# Shaping a nanobody against a YozE SAM-like domain

The target is a YozE SAM-like domain-containing protein from Alphaproteobacteria, and the sequence here may cover just one domain. The binding site spans a helical surface and adjoining loops, with charged and aromatic residues side by side.

Target sequence: MKKDEAEEAVRFFCTKWAEERGLPHQPDDPSFSDFYSWLQKKSPGHLRFRTTTSVRDDVERWFISEFKQGWRY

Starting nanobody: QVQLQESGGGLVQAGGSLRLSCAGSGRTSSIYRMAWFRQAPGKEREFVSSIRWGDGKTVYRDSVKGRFTIARDNAANAVYLQMNSLKPEDTAVYYCAAGSNGLIASYWGQGTQVTVSS

Here is the predicted structure of the unmutated complex.
């Protein structure tokens, strides 16, 4: 899939994951490792995209962005 | 605090069209993007399309690009998904999702069934 499609999906999945874990709306230190493992199991198709960095690094950047600032595009 | 209700699903023959609607209620002033996802039986939920409130920027899954159109109606706090040239592989439960500004929250609807027969 395209990277911009994957970004959209991953950002929505961040909050779905947080809800499943019973995390507060603004958690202090959400575990990226747990999220990434959860996403690999729940929706591996959204991790199959071409990127110049790495898939894991891109997803981590989106995860950090989603939990620190929310999405403001 | 935000409730989403999808409608417009149904049974349609291949090549046909459907229009899905998603209405938001409750504390909707913080919503700044909405999306459609879909899930077929035994498959993972997959991204279909999204639209951003501020600039209207849209993103589409490649397999639906040119066939599906996402649009918003700010007056009604609603989004639509116009689905044309439907194929049997489009058969799924379609879910509406909304992203909130300033809070780590997303809201998901209950889903509406779309069935495309050959």
């Amino acid at each position: 899939m395209k990277k911009d499609e994957a970004e959209e999906a991953v950002r929505f999945f961040c909050t779905k994951w947080a809800e499943e874990r019973g995390l507060p709306h603004q958690p202090d230190d959400p575990s990226f490792s747990d999220f990434y493992s959860w996403l690999q199991k729940k929706s591996p198709g959204h991790l199959r995209f071409r990127t110049t960095t790495s898939v894991r690094d891109d997803v981590e950047r989106w995860f950090i962005s989603e939990f620190k600032q929310g999405w403001r595009y | 605090q935000v409730q989403l209700q999808e409608s417009g699903g149904g049974l349609v023959q291949a090549g046909g069209s459907l229009r899905l609607s998603c209405a938001g209620s409750g504390r909707t002033s913080s919503i700044y993007r909405m999306a459609w996802f879909r899930q077929a039986p035994g498959k993972e939920r997959e991204f279909v399309s999204s639209i951003r409130w501020g600039d209207g920027k849209t993103v589409y899954r490649d397999s639906v690009k040119g066939r599906f159109t996402i649009a918003r109606d700010n007056a009604a706090n609603a989004v639509y998904l116009q689905m044309n040239s439907l194929k049997p592989e489009d058969t799924a439960v379609y879910y509406c999702a909304a992203g909130s500004n300033g809070l780590i929250a997303s809201y998901w609807g209950q889903g509406t069934q779309v069935t495309v027969s050959s």

Numbering is sequential along each chain, rather than following an antibody scheme. All structures and binding outcomes here are computed, not measured. Each variant is built on and compared with the template, the best design so far. Substitutions are always in the nanobody.

## 1. N101R

Q: N101, in CDR3, only grazes target W71. What does arginine do here?

A: Predicted affinity is higher, and N101R enters the template. R101 packs against W71, while binder L103 replaces I104 in packing on target H25. Arginine's longer reach and flat, charged tip probably suit the aromatic ring.

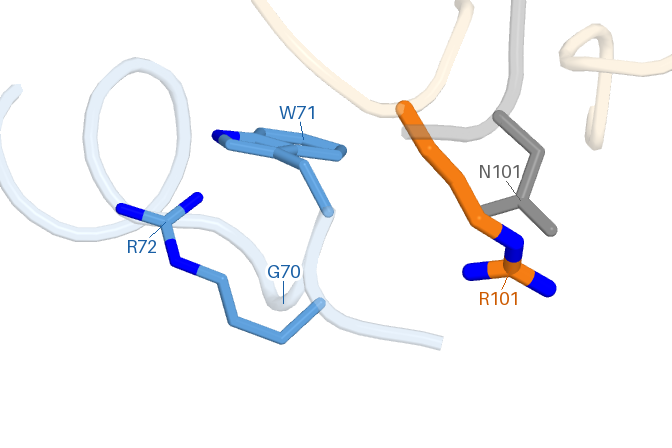
N101R near target G70, W71 and R72, with the old side chain gray, the new one orange and target residues blue. Each close-up shows one of several predicted models, with close polar atoms joined by dashes; the text goes by what most predictions agree on, which may be fewer bonds.

## 2. A35V

Q: A35, in CDR1, rests against target F12. How does the larger valine fare?

A: It is predicted to be severely damaging, so alanine stays. The variant has no reliable modelled pose. The space beside F12 may be closely fitted to alanine's methyl group.

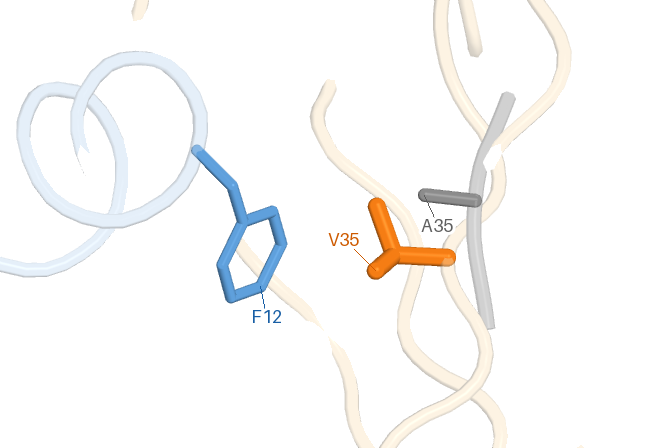
A35V beside target F12.

## 3. G99I

Q: G99, in CDR3, makes only faint contact with target F12. What follows from isoleucine?

A: Predicted binding is improved, and G99I is kept. I99 packs on target R11 and F12, plausibly covering nonpolar surface that glycine left open. Binder Y32 gains a hydrogen bond to target E66 as binder R33 loses its salt bridge there, and binder I104 packs on target H25 and P27.

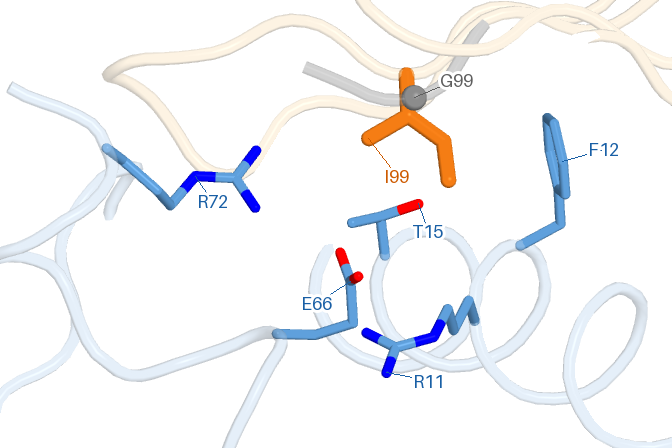
G99I among target R11, F12, T15, E66 and R72.

## 4. I99E

Q: I99 lies against target R11 and F12. What if it becomes glutamate?

A: Predicted affinity is much lower, and isoleucine remains. E99 touches target F12 and R72 but loses R11, and it brings a negative charge near target E66. Binder Y32 also loses its bond to E66. Repulsion and poorer nonpolar packing are likely causes.

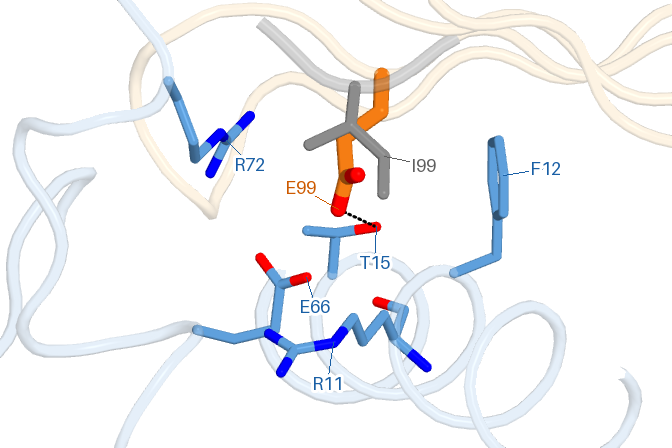
I99E with target R11, F12, T15, E66 and R72.

## 5. R33K

Q: R33, in CDR1, forms a salt bridge with target E8, packs on F12 and sits near the like-charged R11. How does lysine compare?

A: R33K is expected to hurt and is dropped. K33 retains the salt bridge and F12 contact, but packing is lost between binder S50 and target E8, I99 and R11, and I104 and P27. Arginine's shape may therefore matter in addition to its charge.

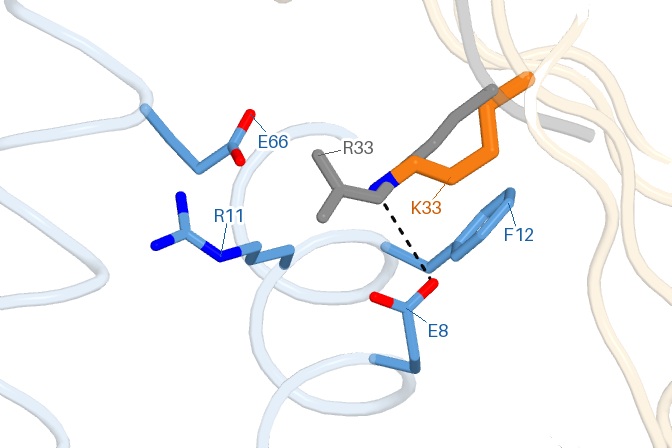
R33K near target E8, R11, F12 and E66.

## 6. G102S

Q: The backbone of G102, in CDR3, hydrogen-bonds to target Q26 and to the backbone of R72. What does serine change?

A: Predicted binding is reduced, so glycine stays. S102 keeps the Q26 bond and loses the one to R72, while binder Y32 gains a bond to target Q69. This exchange does not clearly explain the decline.

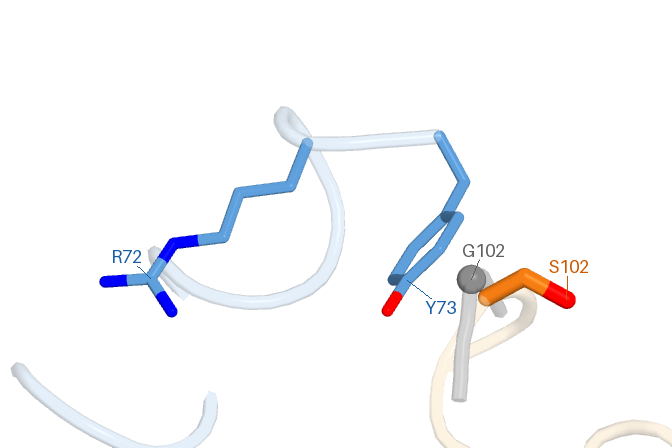
G102S beside target R72 and Y73.

## 7. A35S

Q: Back at A35, which packs on target F12, what is the effect of serine?

A: A35S is predicted to be very harmful and is discarded. As with valine, no dependable pose emerges. Valine adds bulk and serine adds polarity, which suggests this spot needs a side chain both small and nonpolar.

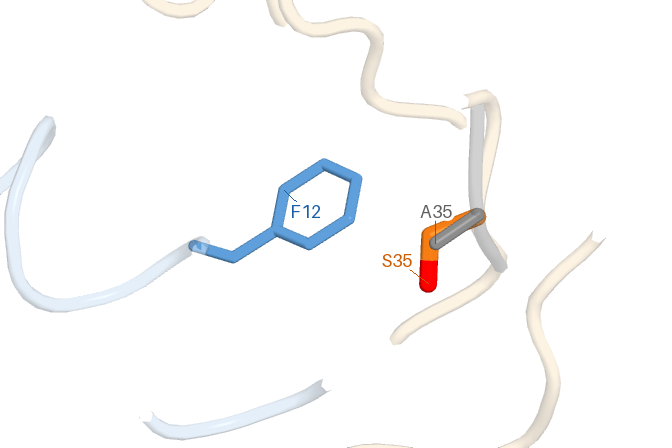
A35S next to target F12.

## 8. S50Y+G102S

Q: S50, in CDR2, packs against and hydrogen-bonds to target E8, while G102 bonds to Q26 and R72 through its backbone. What happens with tyrosine and serine, respectively?

A: Predicted affinity is far lower, and the template stands. The complex cannot be modelled with confidence. G102S alone had a milder cost, so tyrosine probably adds to the damage, perhaps by crowding E8.

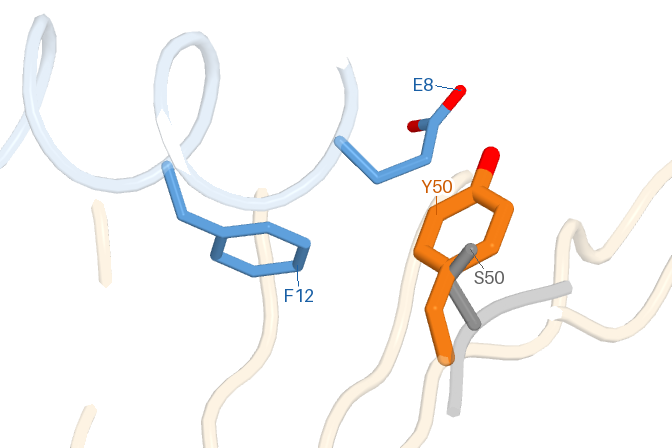
S50Y near target E8 and F12.

## 9. Y32D+V59H

Q: Y32, in CDR1, bonds to target E66 and packs on W71. V59, in CDR2, lies across target D4, E5 and E8. How do aspartate and histidine fare in their places?

A: The pair is predicted to be highly damaging and is not kept. D32 has no stable contact, H59 retains only E8, and binder R33 switches its salt bridge from E8 to E66. Aspartate may be repelled by E66, and histidine may fit the helix poorly, but their effects cannot be separated.

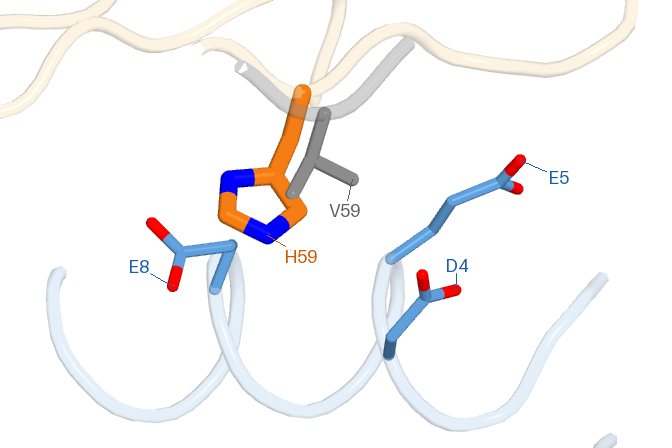
V59H against target D4, E5 and E8.

## 10. G102Q+L103W

Q: In CDR3, G102 bonds to target Q26 and R72, and L103 packs on H25 and Q26. What do glutamine and tryptophan do there?

A: Predicted binding is essentially unchanged, and the template stays as it is. Q102 keeps only the Q26 bond, and W103 packs only on H25. Either the R72 bond is dispensable or something in this pair compensates for its loss.

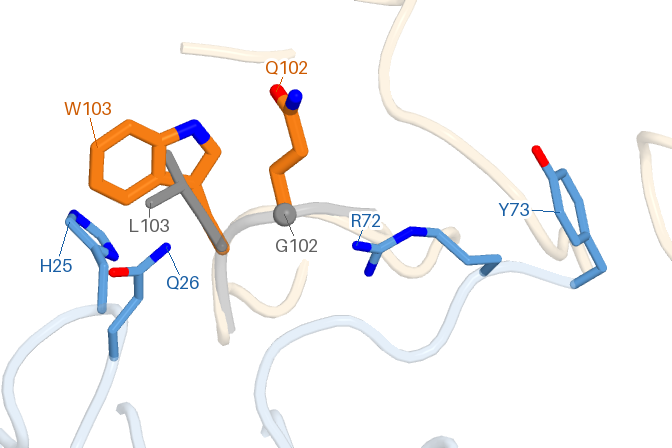
G102Q+L103W with target H25, Q26, R72 and Y73.

## 11. K57R+L103T

Q: K57, in CDR2, has no lasting target contact, while L103 packs on target H25 and Q26. What comes of arginine and threonine?

A: Together they are predicted to be advantageous, and both join the template. R57 just brushes target D4, and T103 packs on H25 alone. Arginine may suit the acidic patch around D4, but these contacts explain little, and neither substitution can be credited individually.

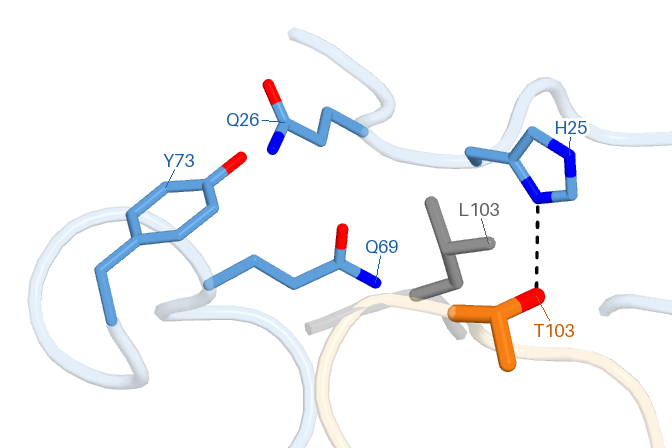
L103T near target H25, Q26, Q69 and Y73.

## 12. Y32R+A105G

Q: Y32 hydrogen-bonds to target E66, and A105, in CDR3, skims T15. What if they become arginine and glycine?

A: The combination is predicted to be harmful and is set aside. R32 forms a salt bridge with E66, and G105 lightly touches T15 and H25, but binder S106 stops packing on T15. Losing the aromatic ring or loosening the loop could outweigh the new charge pair.

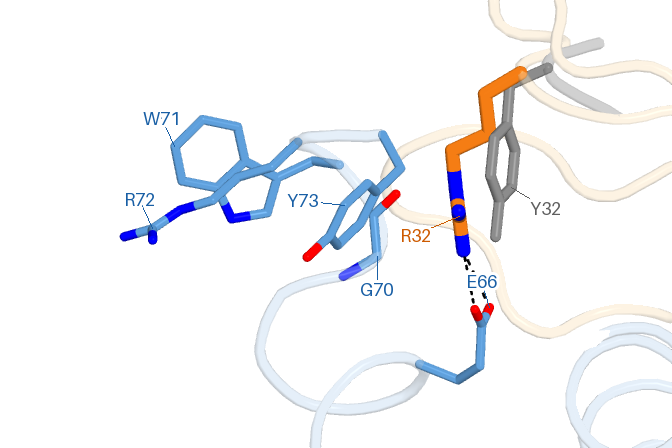
Y32R with target E66, G70, W71, R72 and Y73.

## 13. S100A

Q: S100, in CDR3, is in marginal contact with target R72. What does removing its hydroxyl do?

A: S100A is expected to help and is carried forward. A100 makes no persistent contact, but binder I104 gains packing on target E66. The benefit may be indirect, arising from how the loop settles.

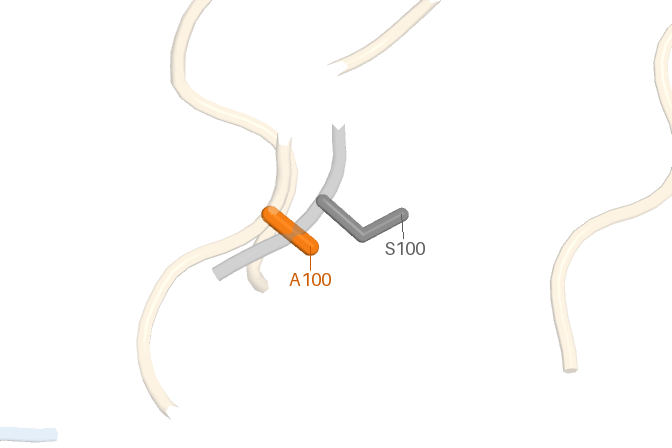
S100A, with no target residue close enough to be drawn.

## 14. R101I+S106L

Q: In CDR3, R101 now only grazes target Q69, while S106 packs on T15 and E19. How do isoleucine and leucine perform?

A: Predicted binding is sharply reduced, so neither is adopted. No trustworthy pose remains to inspect. Leucine might crowd the helix, or isoleucine might disturb the loop, and either could be responsible.

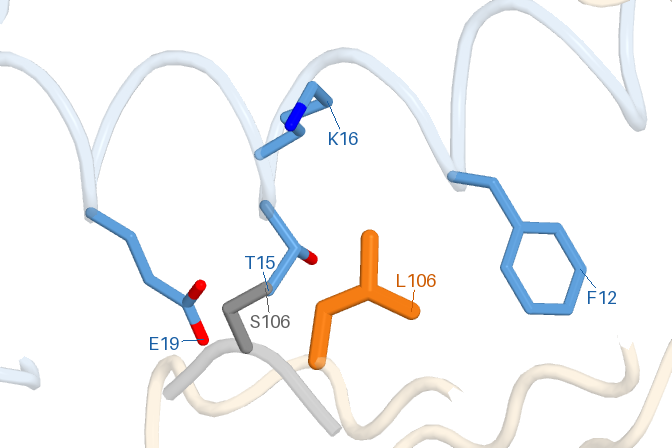
S106L beside target F12, T15, K16 and E19.

## 15. Y32F+A98G

Q: Y32 bonds to target E66 and Q69 and packs on Q69. A98, in CDR3, lies at the edge of target F12. What results from phenylalanine and glycine?

A: The pair is expected to hurt badly, and the template is retained. F32 has no consistent contact, G98 still brushes F12, and binder R33 gains a salt bridge with E66. The missing tyrosine hydroxyl is a plausible cause, though glycine could also make CDR3 too flexible.

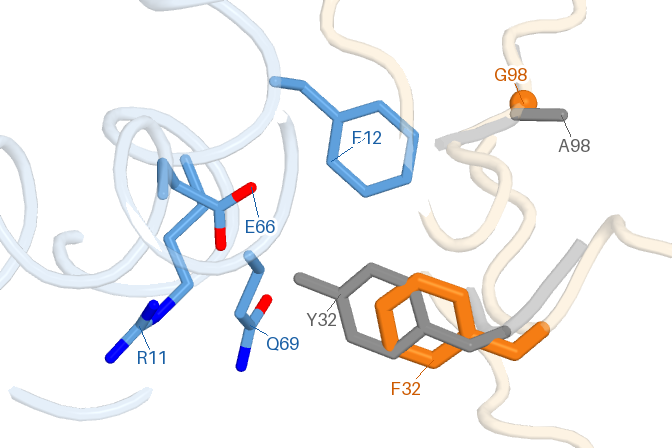
Y32F+A98G near target R11, F12, E66 and Q69.

## 16. I99K

Q: I99 packs on target R11, F12 and T15, with E66 nearby. What does lysine do here?

A: Predicted affinity is far lower, so isoleucine stays. K99 keeps the F12 contact, bonds to the R11 backbone and forms a salt bridge with E66, yet binder Y32 loses its E66 bond. Since both charges fare poorly, this position probably favors nonpolar packing that leaves E66 available to Y32.

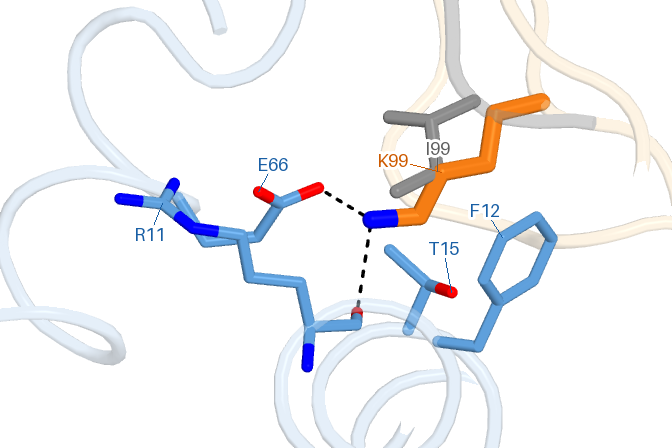
I99K among target R11, F12, T15 and E66.

## The resulting design

The best design is the variant from step 13, carrying K57R+G99I+S100A+N101R+L103T. Its predicted binding is much improved over the starting nanobody, and its interface is modelled with confidence.

Final nanobody: QVQLQESGGGLVQAGGSLRLSCAGSGRTSSIYRMAWFRQAPGKEREFVSSIRWGDGRTVYRDSVKGRFTIARDNAANAVYLQMNSLKPEDTAVYYCAAIARGTIASYWGQGTQVTVSS

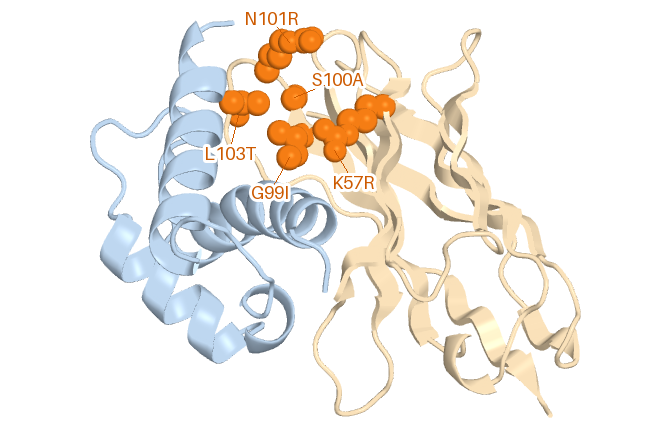
The whole final complex, with the target pale blue, the binder pale orange and side chains that differ from the start as orange spheres.

## What this target wants from a binder

The predictions favor close packing around target F12, supplied by binder R33, A35, F37, A97, I99 and W108. Position 35 does best with small, nonpolar alanine and position 99 with bulkier, uncharged isoleucine.

Around that center, the models favor arginine at binder position 33 for target E8. With less certainty, because they were changed only in pairs, they favor small, polar S50 beside E8, V59 across D4, E5 and E8, and Y32 bonding to E66 and Q69.

In CDR3, binder I104 packs broadly between target helices and the H25 loop, although it was never varied. The predictions also favor A100, R101 and G102, along with T103 in combination with R57.

They argue against added bulk or polarity at 35, either charge at 99, lysine at 33 and serine at 102. A new salt bridge to target E66 is not enough to raise predicted affinity when existing packing or hydrogen bonds are lost.